The target was the DSP-PTPase phosphatase fused to NAD+ kinase domain-containing protein from a Gemmatimonadota bacterium.

Target sequence: MSLLESIQGATNAALPLPWLATAGQPSAEMFTAAKASGVTAVIDLRDPMEPRSFDEAATLAELGIEYVNIPVNSGALSTELLERILAAVRAHADTPTILHCASANRVGGALIPYFIIDKGMDEQAAIDAAMAVGLRSAELMEWGLAYARAHG

Starting minibinder sequence: SPRRARVRRKSPAYYEIELEGSDEPITLTIAPDGIITPESEYGGYPANPPPGLTFDESIEYAVKWFLWDVGLIDDLDDVEAEVIDD

Nothing was measured experimentally; all structures and effects on binding were computational predictions.

## Asn48 to proline

Changing binder asparagine 48 to proline was predicted to be highly deleterious. This loop residue had shared a backbone hydrogen bond with target Arg52, and the variant could not be placed reliably on the target. Proline lacks an amide hydrogen and restricts the backbone, either of which may have disrupted that pairing.

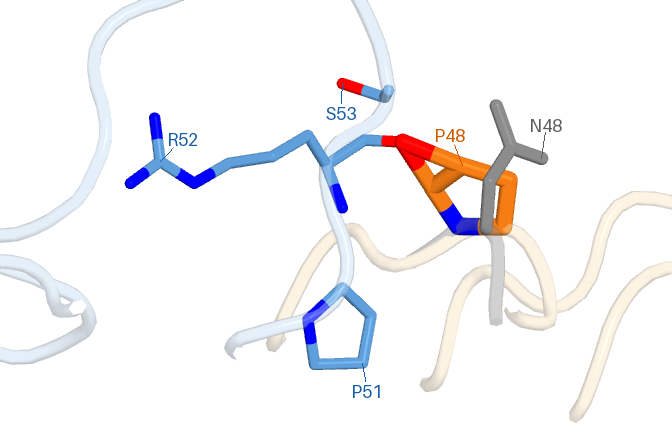
Asparagine 48 to proline, with the old side chain in gray, the new in orange, and target Pro51, Arg52 and Ser53 in blue. The close-ups each come from a single predicted structure, whose polar contacts are dashed; the text follows the consensus of the predictions, so the two can differ.

## Asp69 to valine

Substituting aspartate 69 to valine in the binder's helix was predicted to weaken binding severely. Asp69 had formed a salt bridge with target Arg106, hydrogen-bonded to Ser103 and, through its backbone, to Asn105, and rested against Ala102. No credible complex emerged with valine, suggesting that the carboxylate's interactions outweighed any repulsion from nearby target Glu50.

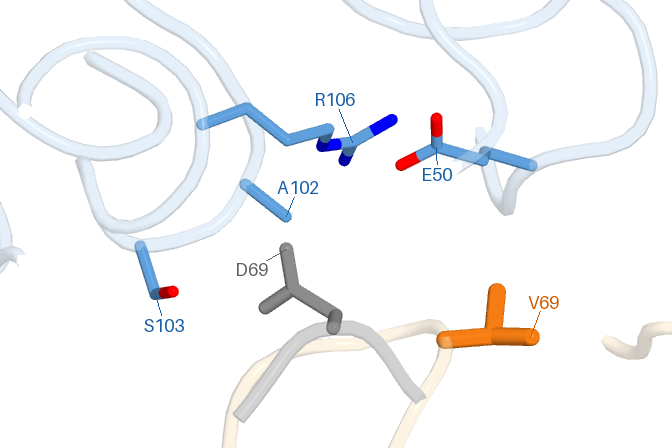
Aspartate 69 to valine, with target Glu50, Ala102, Ser103 and Arg106.

## Pro46 to asparagine

The loop substitution proline 46 to asparagine made the design far less likely to bind, by the model. Pro46 had lain against target Ser53, whereas the variant's placement was uncertain. A more flexible, polar residue may have unsettled the loop.

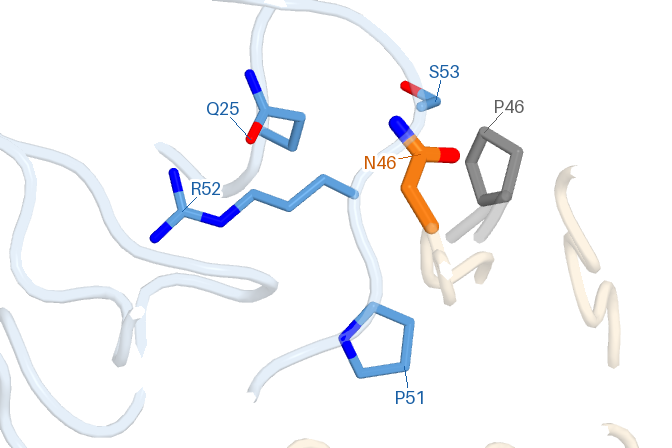
Proline 46 to asparagine, overlaid on the parent pose beside target Pro51, Arg52 and Ser53.

## Pro46 to alanine

Changing proline 46 to alanine was predicted to be very damaging, and no dependable pose remained to show the contact with target Ser53. Since neither a polar nor a small nonpolar residue sufficed, the backbone constraint of the proline ring probably mattered.

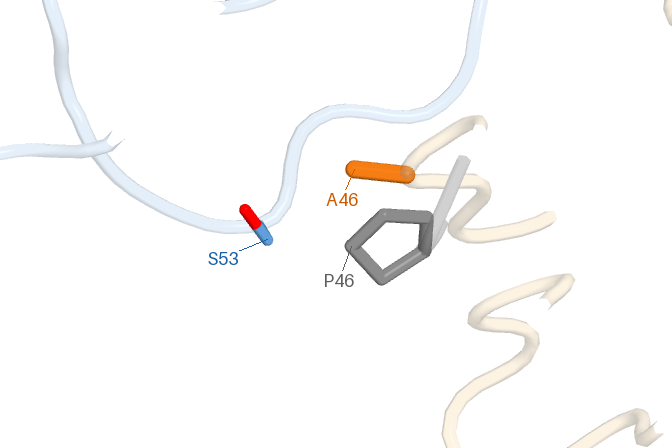
Proline 46 to alanine, beside target Ser53.

## Asp69 to tyrosine

With aspartate 69 changed to tyrosine, binding was predicted to be much weaker. The model found no convincing arrangement to replace the contacts with target Ser103 and Arg106. Tyrosine can form hydrogen bonds but is bulky and, like valine, uncharged, so the site appeared to favor a compact anion.

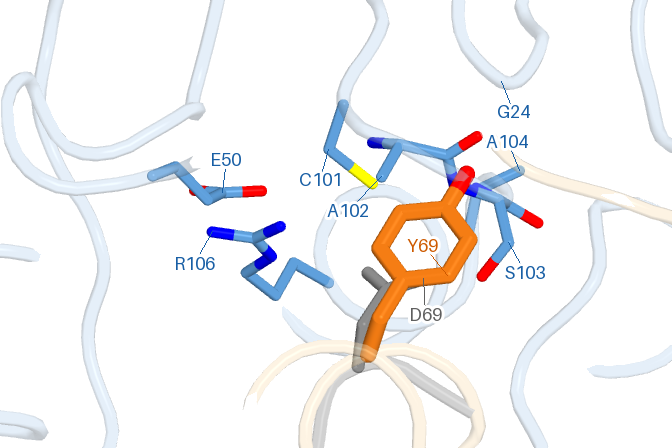
Aspartate 69 to tyrosine, overlaid on the parent pose near target Cys101, Ala102, Ser103 and Arg106.

## Leu76 to glutamate

The substitution leucine 76 to glutamate was predicted to be deleterious. The backbone of this binder loop residue had hydrogen-bonded to target Ser74, and the variant lacked a well-defined binding mode. Glutamate could in principle make the same bond, so the contact did not explain the result.

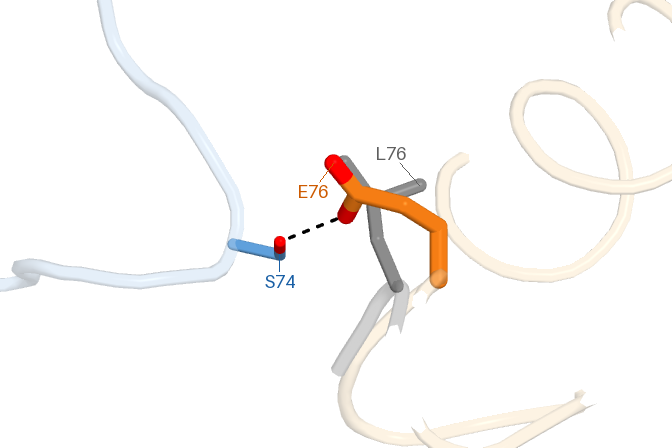
Leucine 76 to glutamate, beside target Ser74.

## Tyr61 to tryptophan

Changing tyrosine 61 to tryptophan sharply reduced the modelled likelihood of binding. From the binder's helix, Tyr61 had touched target Met49 and Pro51 and hydrogen-bonded to the Met49 backbone. The variant could not be positioned with confidence, perhaps because the larger ring fitted poorly and lacked the hydroxyl.

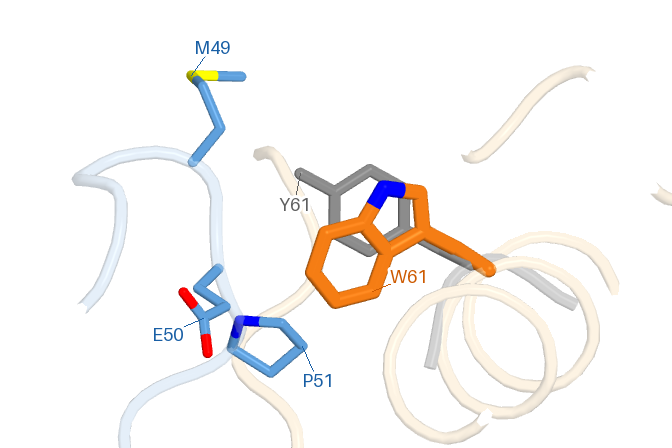
Tyrosine 61 to tryptophan, overlaid on the parent pose with target Met49, Glu50 and Pro51.

## Val70 to threonine

The helical substitution valine 70 to threonine was predicted to be strongly damaging. Val70 had made a backbone hydrogen bond to target Arg136, and the variant gave no reliable complex. That bond alone could not account for the loss, although the similar shapes of the two residues pointed to added polarity as a cause.

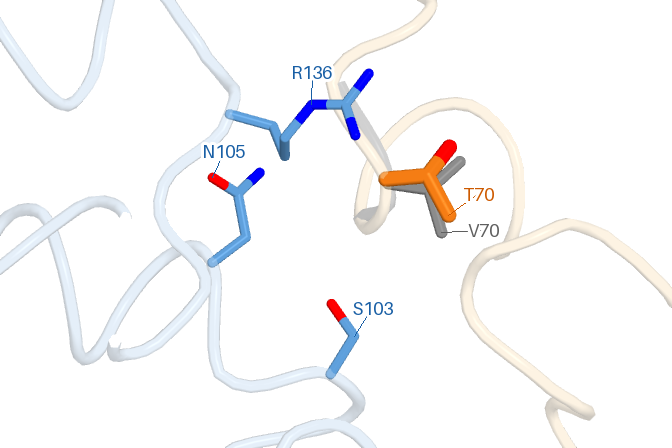
Valine 70 to threonine, with target Ser103, Asn105 and Arg136.

## Gly71 to phenylalanine

Changing glycine 71 to phenylalanine was predicted to be neutral. The loop glycine had only grazed target Asn105 and Ser137, and phenylalanine found no consistent partner. Binder Asp74 gained a backbone hydrogen bond to target Ser74, while binder Asp75 and Leu76 lost their contacts with that serine and Trp68 parted from target Val72. These shifts may have offset one another, and the starting design remained the parent sequence.

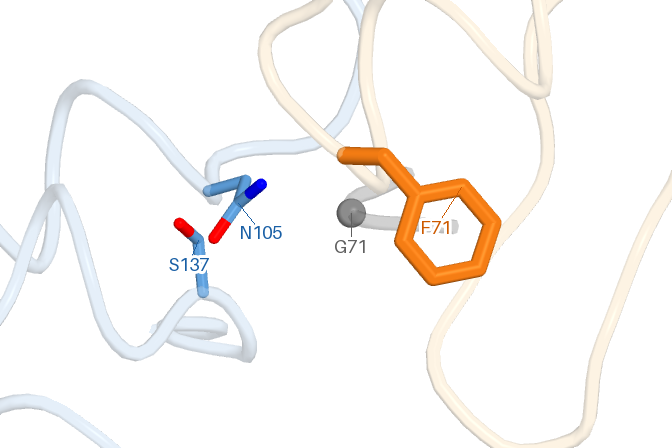
Glycine 71 to phenylalanine, with target Asn105 and Ser137.

## Ala47 to lysine

A variant carrying alanine 47 to lysine was much less likely to bind, by the model. The small loop residue had sat against target Pro51, and no trustworthy pose was obtained with lysine. A long, charged side chain was probably hard to accommodate against that nonpolar ring.

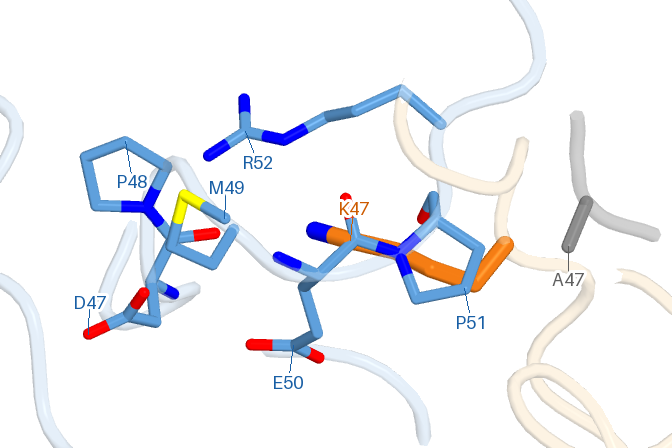
Alanine 47 to lysine, overlaid on the parent pose along target Asp47 to Arg52.

## Ala62 to isoleucine

Changing alanine 62 to isoleucine was predicted to be highly advantageous. Alanine had scarcely reached target Pro51 from the binder's helix, whereas isoleucine packed against it, and binder Asn48 gained a hydrogen bond to the backbone of target Ser53. The larger hydrophobic group plausibly filled a gap beside the proline. This variant became the parent sequence.

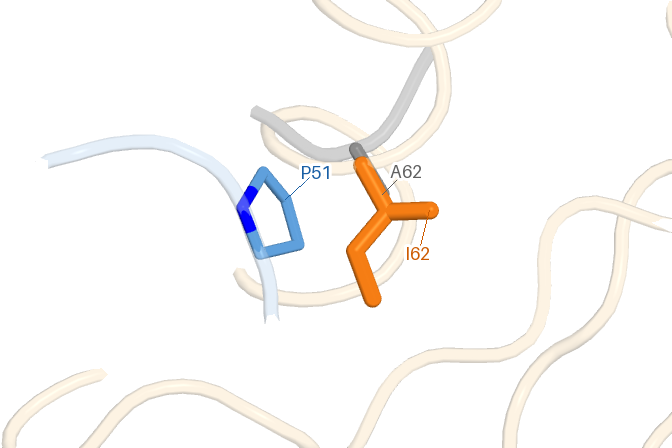
Alanine 62 to isoleucine, beside target Pro51.

## Tyr42 to phenylalanine

The loop substitution tyrosine 42 to phenylalanine was predicted to strengthen binding. Both rings lay against target Arg136, so the hydroxyl appeared dispensable, though the contacts did not reveal why its removal helped. Phe42 joined Ile62 in the parent sequence.

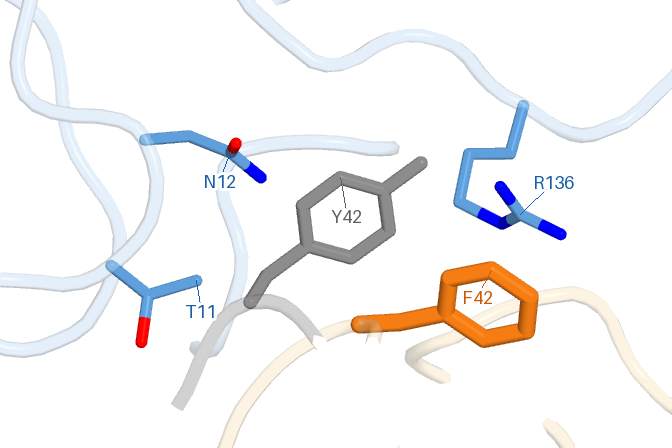
Tyrosine 42 to phenylalanine, with target Thr11, Asn12 and Arg136.

## Tyr45 to leucine

Changing tyrosine 45 to leucine was predicted to be severely deleterious. In the parent sequence, this loop tyrosine hydrogen-bonded to target Glu50 and packed against Glu50, Pro51 and Ala102. The variant had no clear bound position, possibly because leucine offered neither the hydroxyl nor the reach to span the two target loops.

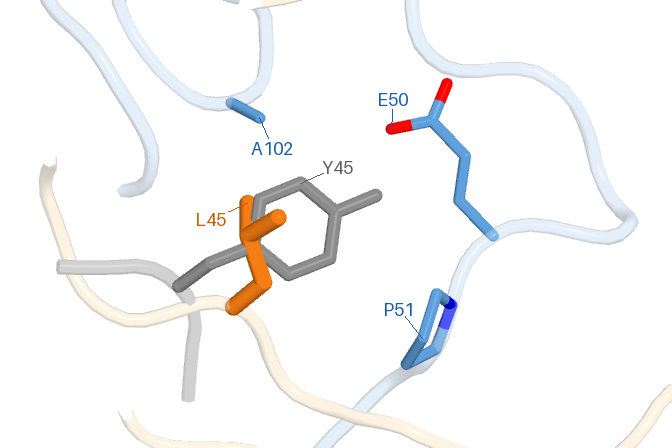
Tyrosine 45 to leucine, with target Glu50, Pro51 and Ala102.

## Tyr61 to leucine

The substitution tyrosine 61 to leucine was predicted to weaken binding. Leucine kept the contact with target Pro51 but lost the hydrogen bond to the Met49 backbone, and binder Tyr45 no longer packed against Pro51. Together with the tryptophan variant, this suggested that the position benefited from tyrosine's hydroxyl as well as its nonpolar surface.

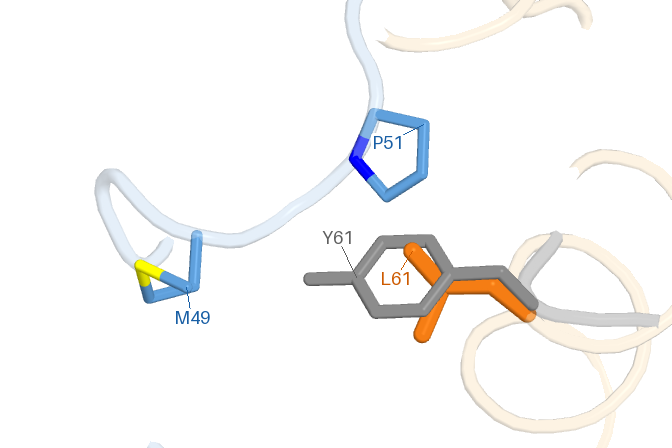
Tyrosine 61 to leucine, with target Met49 and Pro51.

## Trp65 to leucine

With tryptophan 65 changed to leucine, the design was far less likely to bind, by the model. The indole had extended from the binder's helix across target Asp47, Met49, Glu50, Pro51 and Asn73. Leucine presumably could not cover so broad a surface, and the variant's placement was unresolved.

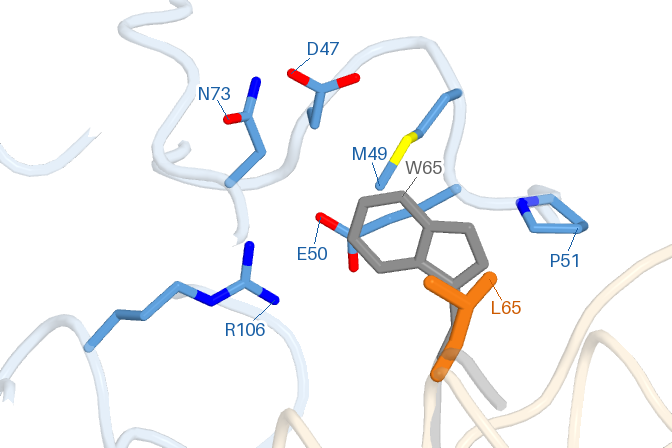
Tryptophan 65 to leucine, with target Asp47, Met49, Glu50, Pro51 and Asn73.

## Val70 to isoleucine

Changing valine 70 to isoleucine was predicted to be tolerated, without a clear gain. The backbone hydrogen bond to target Arg136 persisted, and the parent sequence kept valine. Set against the threonine result, this implied that hydrophobicity mattered more here than exact size.

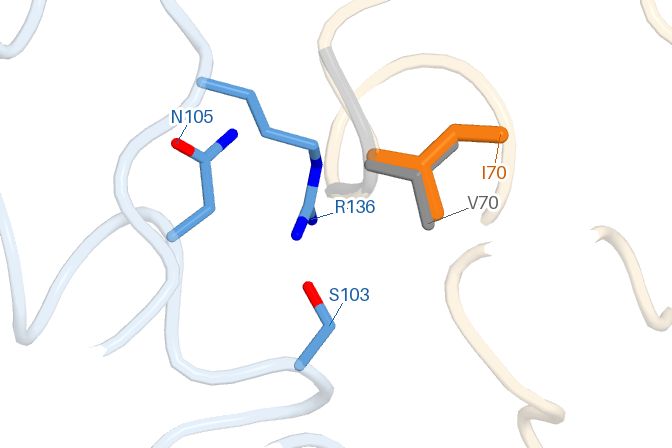
Valine 70 to isoleucine, with target Ser103, Asn105 and Arg136.

## Gly44 to valine

The loop substitution glycine 44 to valine was predicted to be beneficial. Glycine had brushed target Thr11, and valine added only a marginal contact with Ala102. Such light contacts hardly explained the gain, which may instead have reflected a stiffer loop. Val44 was retained.

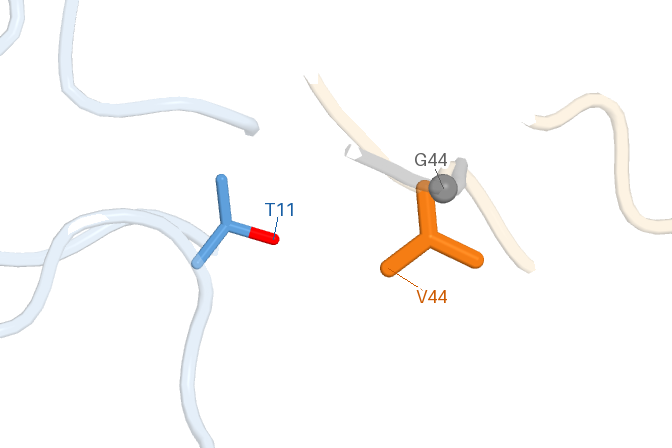
Glycine 44 to valine, beside target Thr11.

## The resulting design

The best design combined Phe42, Val44 and Ile62 and was, by the model, far more likely to bind than the starting minibinder.

Final sequence: SPRRARVRRKSPAYYEIELEGSDEPITLTIAPDGIITPESEFGVYPANPPPGLTFDESIEYIVKWFLWDVGLIDDLDDVEAEVIDD

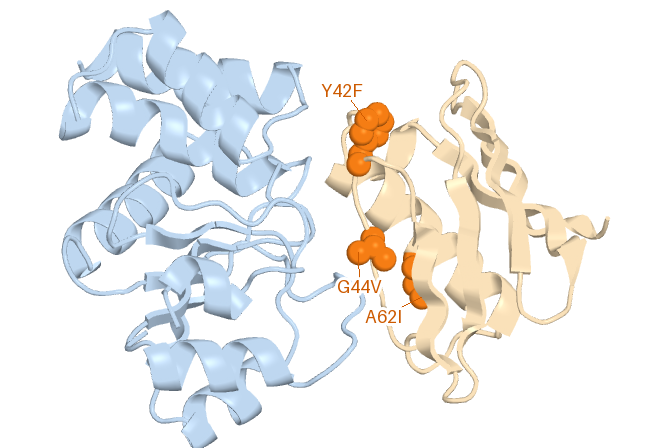
The final complex, with the target in pale blue, the binder in pale orange and the substituted side chains as orange spheres.

The predictions favored a binder that enclosed target Pro51 with a small Ala47, a larger hydrophobic Ile62 and the aromatic Tyr45, Tyr61 and Trp65. Hydrogen bonds secured the same target loop, from binder Tyr45 to Glu50, Tyr61 to Met49, and Asn48 to Arg52 and Ser53. Elsewhere, they favored a compact carboxylate at binder position 69 for target Ser103 and Arg106, phenylalanine at 42 against target Arg136, a branched nonpolar residue at 70, and valine over glycine at 44.

The changes to avoid in the binder, according to the predictions, were replacing Pro46 or Asp69, exchanging the aromatics around target Pro51 for leucine, and introducing lysine at 47, proline at 48, tryptophan at 61, threonine at 70 or glutamate at 76.